Substitutions in a nanobody directed at a DUF6970 domain

The target, a DUF6970 domain-containing protein from Bacteroidota (possibly one domain of it): MLLLILQSQSCNKERPVRVPGCIQDKIEAIQQFPKYNPPATVRRYLYRNNYVYLFSSDCCDQFNYVYDKNCAIICAPSGGISGKGDGRCSNFFTVATEETLIWQDTR

The starting nanobody: QLQLVESGGGLVQAGGSMRLSCAASGSISDDTMGWHRQAPGKQRELVAAIRGTTIYYDDSVKGRFTISRDNTKNTVYLQMNSLKVEDTAVYYCARLGIDGTPPTVYWGQGTQVTVSS

Computed backbone of the complex, before any changes:
């Protein structure tokens, strides 16, 4: 039985993703404190023709906020007690495209 | 504006004890609070942090330092026992703002701790 190993990506090699300065500052703020459980991630999406940045939160019941390139909060599409976010963007994961992992805390 | 004010630093002999306090101008109950220190010529380093019931200590202070907080007073404490000369530093209270705000570190002004031999 031939097992196909799924390679996760296209054959293209892409340049490292550039992040807005304020998003990088937030990543650095997270690193001033103990790592999250689960480990923190920042993911970029294309949403309403703009790149936006989803930050995962530490356990538990915290919102996972999406920020624009100027670090203004857009919404929390997930997290909170219900896990369904703050109700401001219920369709975020349906509409957003081009999901890209920007940073993961590997400490 | 949110402010953090450290107090309790000073001069202490090696082997002695000292307690630092950090008073916040607003609620801290949902935030990660921490103590960092910076010795002369060195980078600032995390010493201890607390969020809810989860506590972190740097290996160099485990068993000697205790972080705690009193949410009714919006205050975080660092009890430092068995002090060593190498604990000499400026100690900074720090807050990672999470609830409803973007991740941002808020720093106090610092309080000097000097441990003499």
């Amino acid at each position: 039985m031939l097992l196909l190993i799924l390679q996760s990506q296209s054959c293209n090699k892409e340049r490292p993703v550039r992040v807005p300065g304020c998003i990088q500052d937030k990543i650095e703020a997270i690193q001033q404190f103990p790592k999250y459980n689960p480990p923190a991630t920042v993911r970029r999406y294309l949403y309403r023709n703009n790149y936006v940045y989803l930050f995962s939160s530490d356990c538990c019941d915290q919102f996972n906020y999406v920020y624009d390139k100027n670090c203004a909060i857009i919404c929390a599409p997930s997290g909170g007690i219900s896990g369904k976010g703050d109700g401001r963007c219920s369709n975020f994961f349906t509409v957003a495209t081009e999901e890209t992992l920007i940073w993961q805390d590997t400490r | 504006q949110l402010q953090l004010v450290e107090s309790g630093g000073g001069l202490v002999q090696a082997g002695g004890s000292m307690r630092l306090s950090c008073a916040a101008s607003g609620s801290i109950s949902d935030d990660t609070m921490g103590w960092h220190r910076q010795a002369p010529g060195k980078q600032r380093e995390l010493v201890a942090a607390i969020r809810g019931t989860t506590i972190y200590y740097d290996d160099s202070v485990k068993g000697r330092f205790t972080i705690s907080r009193d949410n009714t007073k919006n205050t975080v404490y660092l009890q430092m026992n068995s002090l060593k000369v190498e604990d000499t530093a400026v100690y900074y209270c720090a807050r990672l703002g999470i609830d409803g705000t973007p991740p941002t570190v808020y720093w106090g002004q610092g309080t000097q701790v000097t441990v003499s031999s």

The site combined a target helix bearing Lys26, Ala29, Ile30 and Gln32, the adjoining loop residues Phe33 and Pro34, and further loop residues including Asp58, Cys59 and Tyr67. The nanobody met it with all three complementarity-determining regions (CDRs) and part of its framework. Residues are numbered sequentially along each chain, not by an antibody scheme. All structures and binding changes described here were computed, not measured. Each design was compared with the parent sequence, the best obtained up to that point.

1. Asparagine in place of Gly34, in CDR1, was predicted to cause a large loss of affinity. The glycine had only grazed target Phe33, and the variant could not be placed reliably on the target. There may have been no room for a side chain so near the ring.

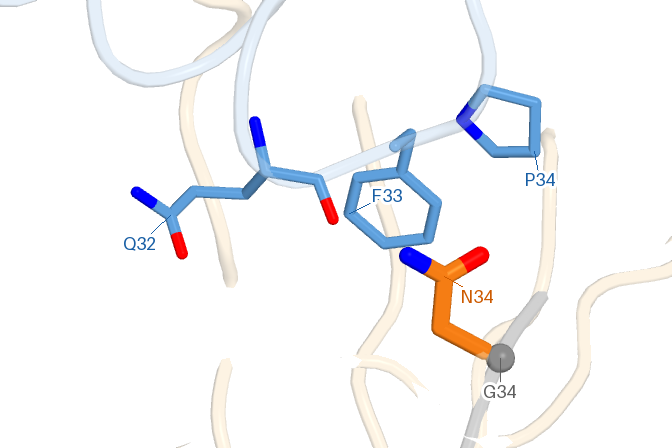
Asparagine in place of Gly34 near target Gln32, Phe33 and Pro34, with the old residue gray, the new one orange and the target's residues blue. The close-ups each come from a single predicted structure, whose polar contacts are dashed; the text goes by what most predictions agree on, which may be fewer bonds.

2. With isoleucine in place of Tyr56, in CDR2, the modelled interface was far worse than the parent's. The tyrosine had rested against target Pro34, and no dependable complex emerged without it. Aromatic rings stack well on proline, an arrangement that branched isoleucine probably could not reproduce.

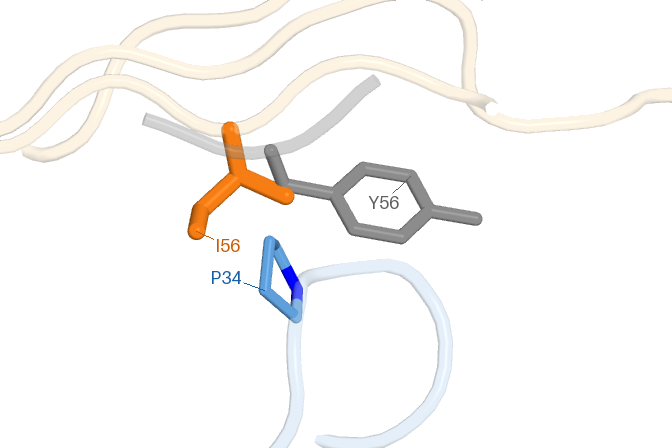
Isoleucine in place of Tyr56, beside target Pro34.

3. Valine in place of Leu96, in CDR3, made the nanobody a much poorer predicted binder. Leucine had lain against target Ala29 and Phe33, whereas the variant's position was uncertain. The shorter side chain may have been unable to span both.

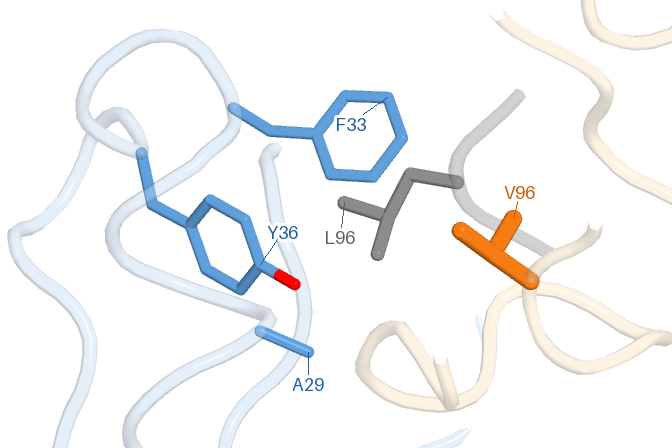
Valine in place of Leu96, with target Ala29, Phe33 and Tyr36.

4. Alanine in place of Pro103, in CDR3, gave computed binding far inferior to the parent's. Proline had contacted Lys26 and Ile30 on the target helix, and the variant had no convincing binding mode. The ring plausibly supplied both a nonpolar surface and a restraint on the loop.

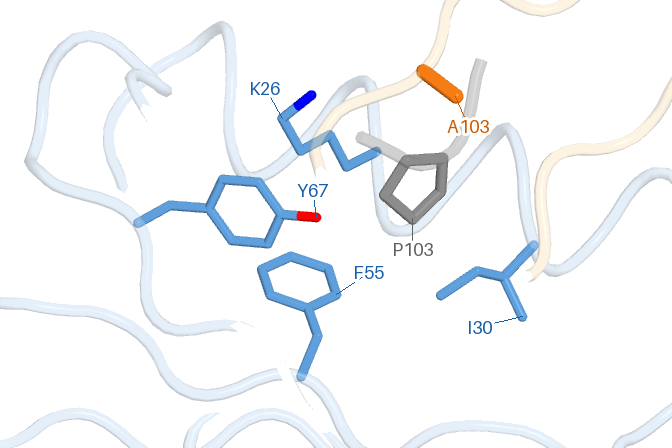
Alanine in place of Pro103, with target Lys26, Ile30, Phe55 and Tyr67.

5. Alanine in place of Leu96 brought a predicted loss of affinity. It still touched target Phe33 but no longer reached Ala29. Elsewhere in CDR3, Gly100 and Thr104 gained contacts with target Lys26, while Pro102 lost target Tyr67 and Pro103 lost target Lys26 and Ile30. Both substitutions at position 96 suggested that leucine's reach mattered, although the contacts did not explain why alanine cost less than valine.

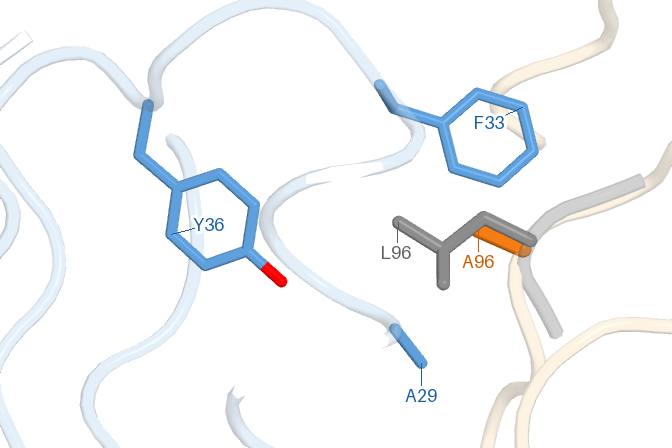
Alanine in place of Leu96, with target Ala29, Phe33 and Tyr36.

6. For aspartate in place of Ala49, in CDR2, the prediction was, in short, far worse. Alanine had sat against target Pro34, and the variant yielded no trustworthy complex. Burying a larger, charged group against that nonpolar ring was probably costly.

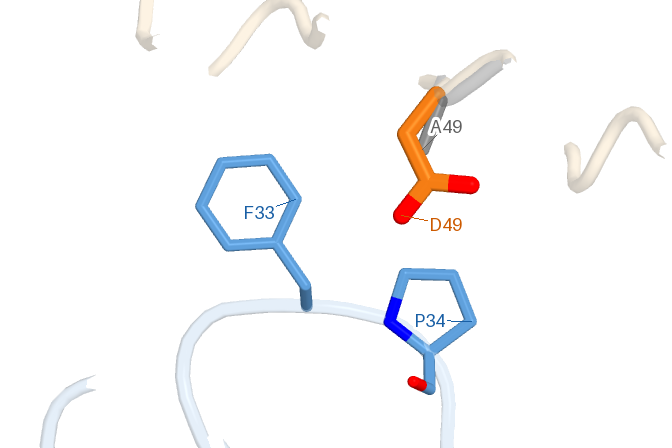
Aspartate in place of Ala49, near target Phe33 and Pro34.

7. Methionine in place of Thr32, in CDR1, was predicted to raise affinity. Threonine had contacted only target Phe33, whereas methionine also reached Pro34, and nanobody Arg51 gained packing against target Asp58. A long, flexible, nonpolar side chain appeared to cover the two rings better. This design became the parent sequence.

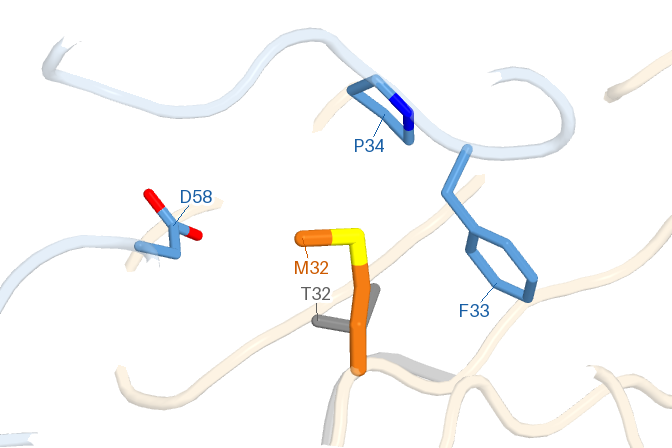
Methionine in place of Thr32, with target Phe33, Pro34 and Asp58.

8. With glutamate in place of Pro103, the modelled interface was far worse than that of the new parent. There, proline had lain against target Lys26 and Tyr67; the variant could not be positioned with confidence. Glutamate might have paired with the lysine, but it fared as alanine had, suggesting that proline's shape and rigidity were what counted.

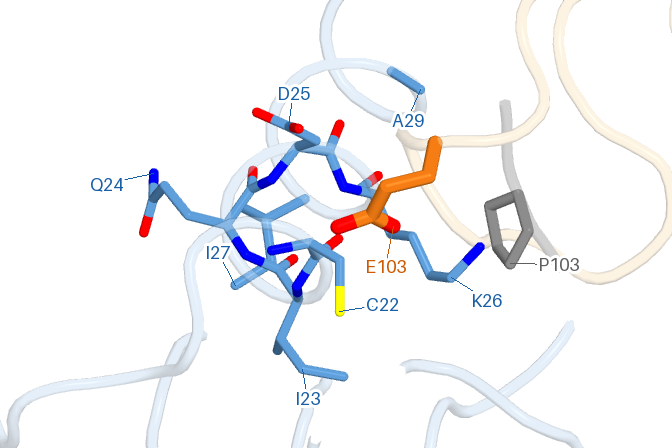
Glutamate in place of Pro103, with target residues including Asp25, Lys26 and Ala29.

9. Aspartate in place of Met32 made the nanobody a poorer predicted binder. It kept the contact with target Phe33 but lost Pro34. Nanobody Arg51 gained a hydrogen bond to the backbone of target Pro34 and a contact with target Tyr36, while nanobody His36 and Pro103 parted from target Phe33 and Tyr67, respectively. Position 32 again seemed better served by nonpolar reach than by a short polar group.

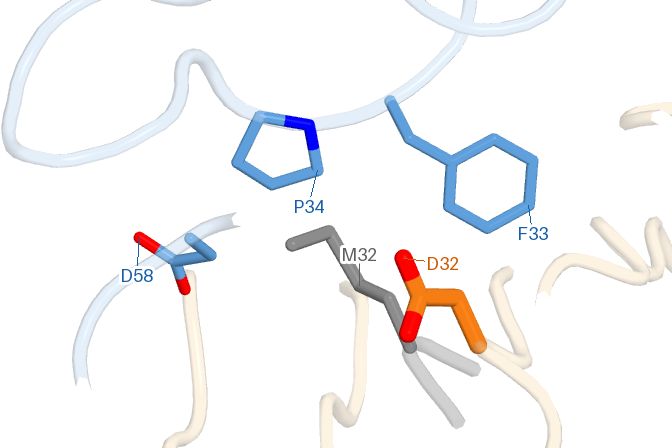
Aspartate in place of Met32, with target Phe33, Pro34 and Asp58.

10. When tyrosine in place of Ala94, in CDR3, was set against the parent, its computed binding was greatly inferior. The alanine methyl group had abutted target Phe33, and no reliable arrangement was found for the variant. The bulky ring probably took space that the target's phenylalanine needed.

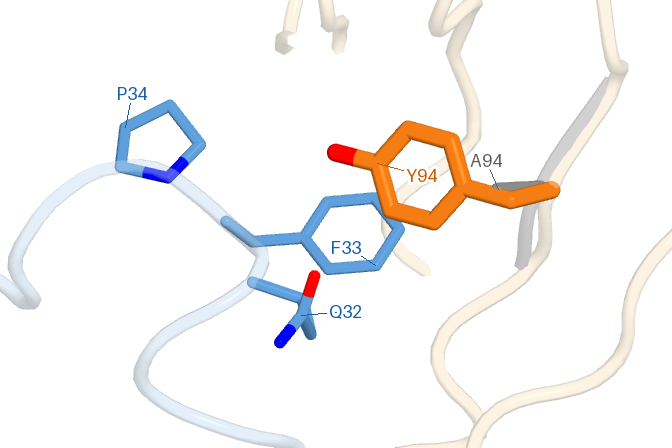
Tyrosine in place of Ala94, near target Gln32, Phe33 and Pro34.

11. Valine in place of Arg51, in CDR2, led to a predicted drop in affinity. Arginine had lain against target Asp58, formed a salt bridge with it and hydrogen-bonded to the backbone of target Cys59. Valine scarcely reached Asp58, and nanobody Met32 lost contact with target Pro34. The missing polar interactions were the likeliest cause.

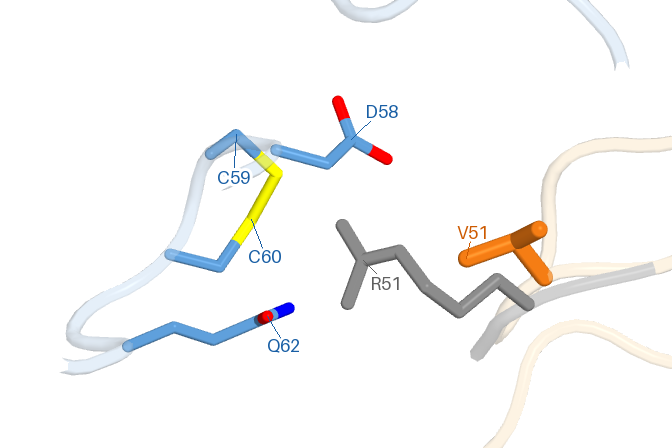
Valine in place of Arg51, with target Asp58, Cys59, Cys60 and Gln62.

12. For lysine in place of Arg51, the prediction was, in a word, better. Lysine preserved the salt bridge to target Asp58 and the hydrogen bond to target Cys59, consistent with a preference for a long, positive side chain. It gave up arginine's packing against Asp58, and nanobody Pro103 lost target Tyr67, so the contacts did not explain the gain. Lys51 joined Met32 in the parent sequence.

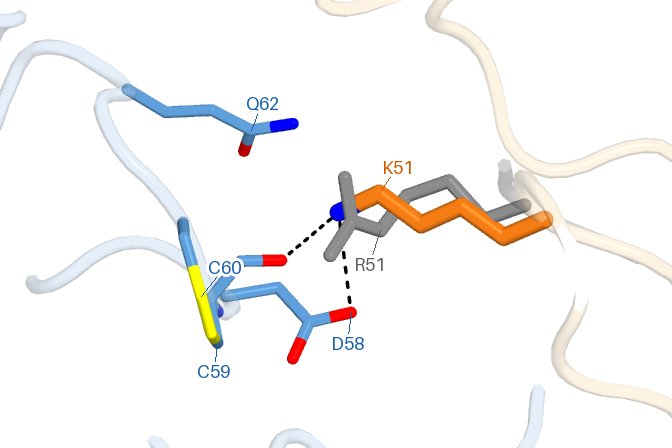
Lysine in place of Arg51, with target Asp58, Cys59, Cys60 and Gln62.

13. Tyrosine in place of Gly100, in CDR3, was predicted to lower affinity. Glycine had been in marginal contact with target Tyr65, and the new ring merely brushed target Ile73, while nanobody Pro102 lost target Tyr67. The added bulk apparently disturbed the loop without finding a surface of its own.

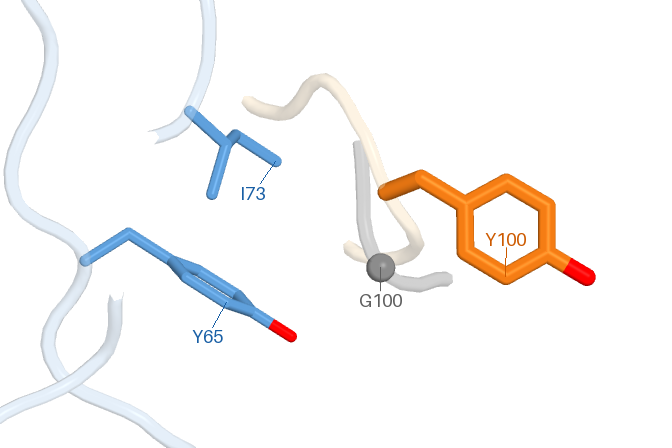
Tyrosine in place of Gly100, near target Tyr65 and Ile73.

14. With leucine in place of Thr104, in CDR3, the modelled interface was much worse than the parent's. Threonine had only skimmed target Lys26 and Ala29, yet the variant had no well-defined placement. Such light contacts did not account for the loss; threonine may instead have supported the loop's conformation.

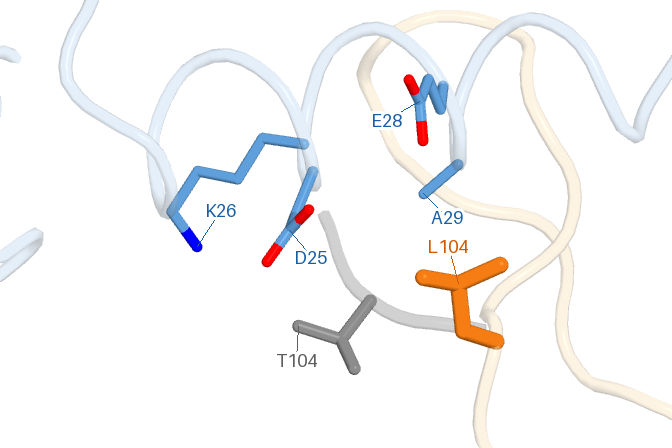
Leucine in place of Thr104, with target Asp25, Lys26, Glu28 and Ala29.

15. Threonine in place of Val105, in CDR3, made the nanobody a far poorer predicted binder. Valine had nestled among target Ala29, Gln32 and Phe33, and the variant gave no credible complex. Because the two side chains are similar in shape, the penalty probably came from putting a hydroxyl where a methyl group had been sheltered.

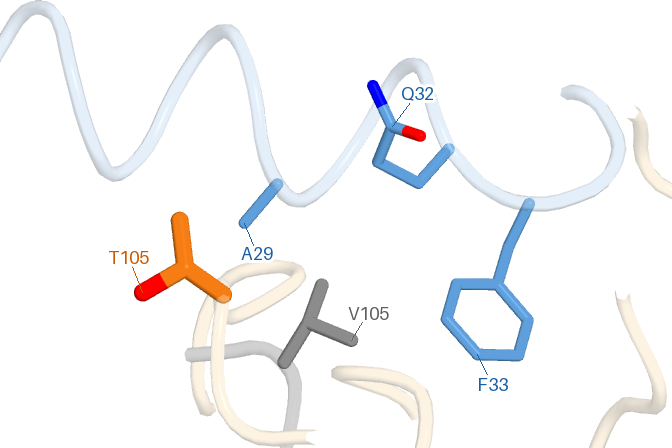
Threonine in place of Val105, with target Ala29, Gln32 and Phe33.

16. Glycine in place of Pro102, in CDR3, gave computed binding superior to the parent's. Proline had rested on target Lys26, Tyr67 and Ile73. Glycine instead hydrogen-bonded through its backbone to Lys26 and Tyr67, and the backbone of nanobody Thr101 also bonded to Lys26. Removing the ring freed a backbone NH and probably let the loop turn toward these partners. The substitution was retained.

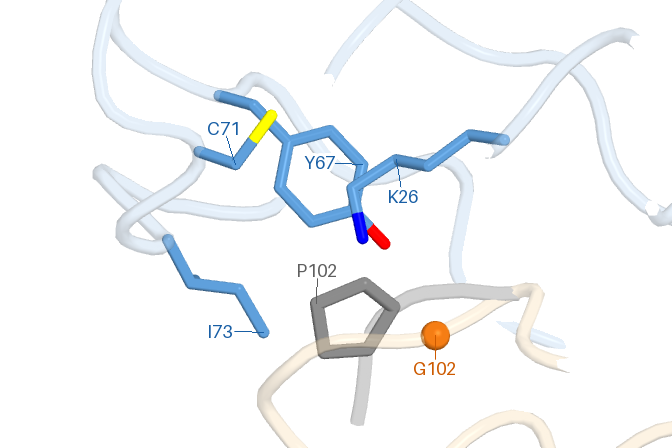
Glycine in place of Pro102, with target Lys26, Tyr67, Cys71 and Ile73.

The best design overall carried methionine in place of Thr32, lysine in place of Arg51 and glycine in place of Pro102. Its interface was modelled with confidence, and it was predicted to bind far better than the starting nanobody.

The final sequence: QLQLVESGGGLVQAGGSMRLSCAASGSISDDMMGWHRQAPGKQRELVAAIKGTTIYYDDSVKGRFTISRDNTKNTVYLQMNSLKVEDTAVYYCARLGIDGTGPTVYWGQGTQVTVSS

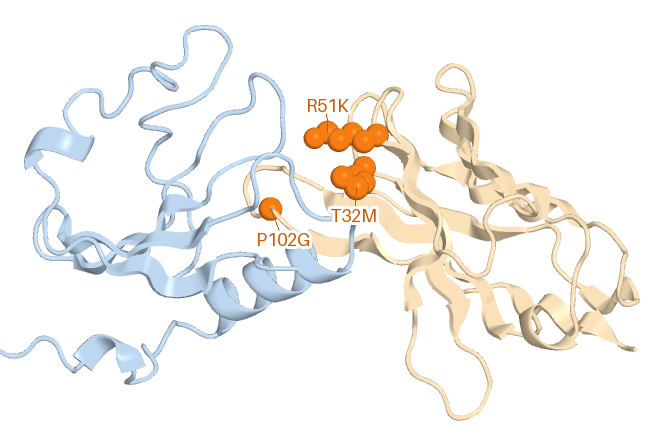
The whole final complex, with the target pale blue, the nanobody pale orange and the side chains that differ from the start as orange spheres.

Taken together, the predictions favored a close, largely nonpolar enclosure for target Phe33 and Pro34 and the neighboring helix. On the nanobody, this meant a long hydrophobic residue at position 32, an aromatic ring at 56, leucine at 96 and valine at 105, with small residues at 34, 49 and 94. Framework His36, Leu46 and Trp107 also contacted this region but were never varied. Beyond this core, the predictions favored a positive side chain at 51, lysine above arginine, facing target Asp58 and Cys59. Near target Lys26 and Tyr67, they favored glycine at 102, with its backbone free to hydrogen-bond, beside a retained Pro103. They disfavored added bulk at 34, 94, 100 or 104, acidic residues at 32, 49 or 103, a shorter side chain at 96, a hydroxyl at 105 and a short, uncharged residue at 51.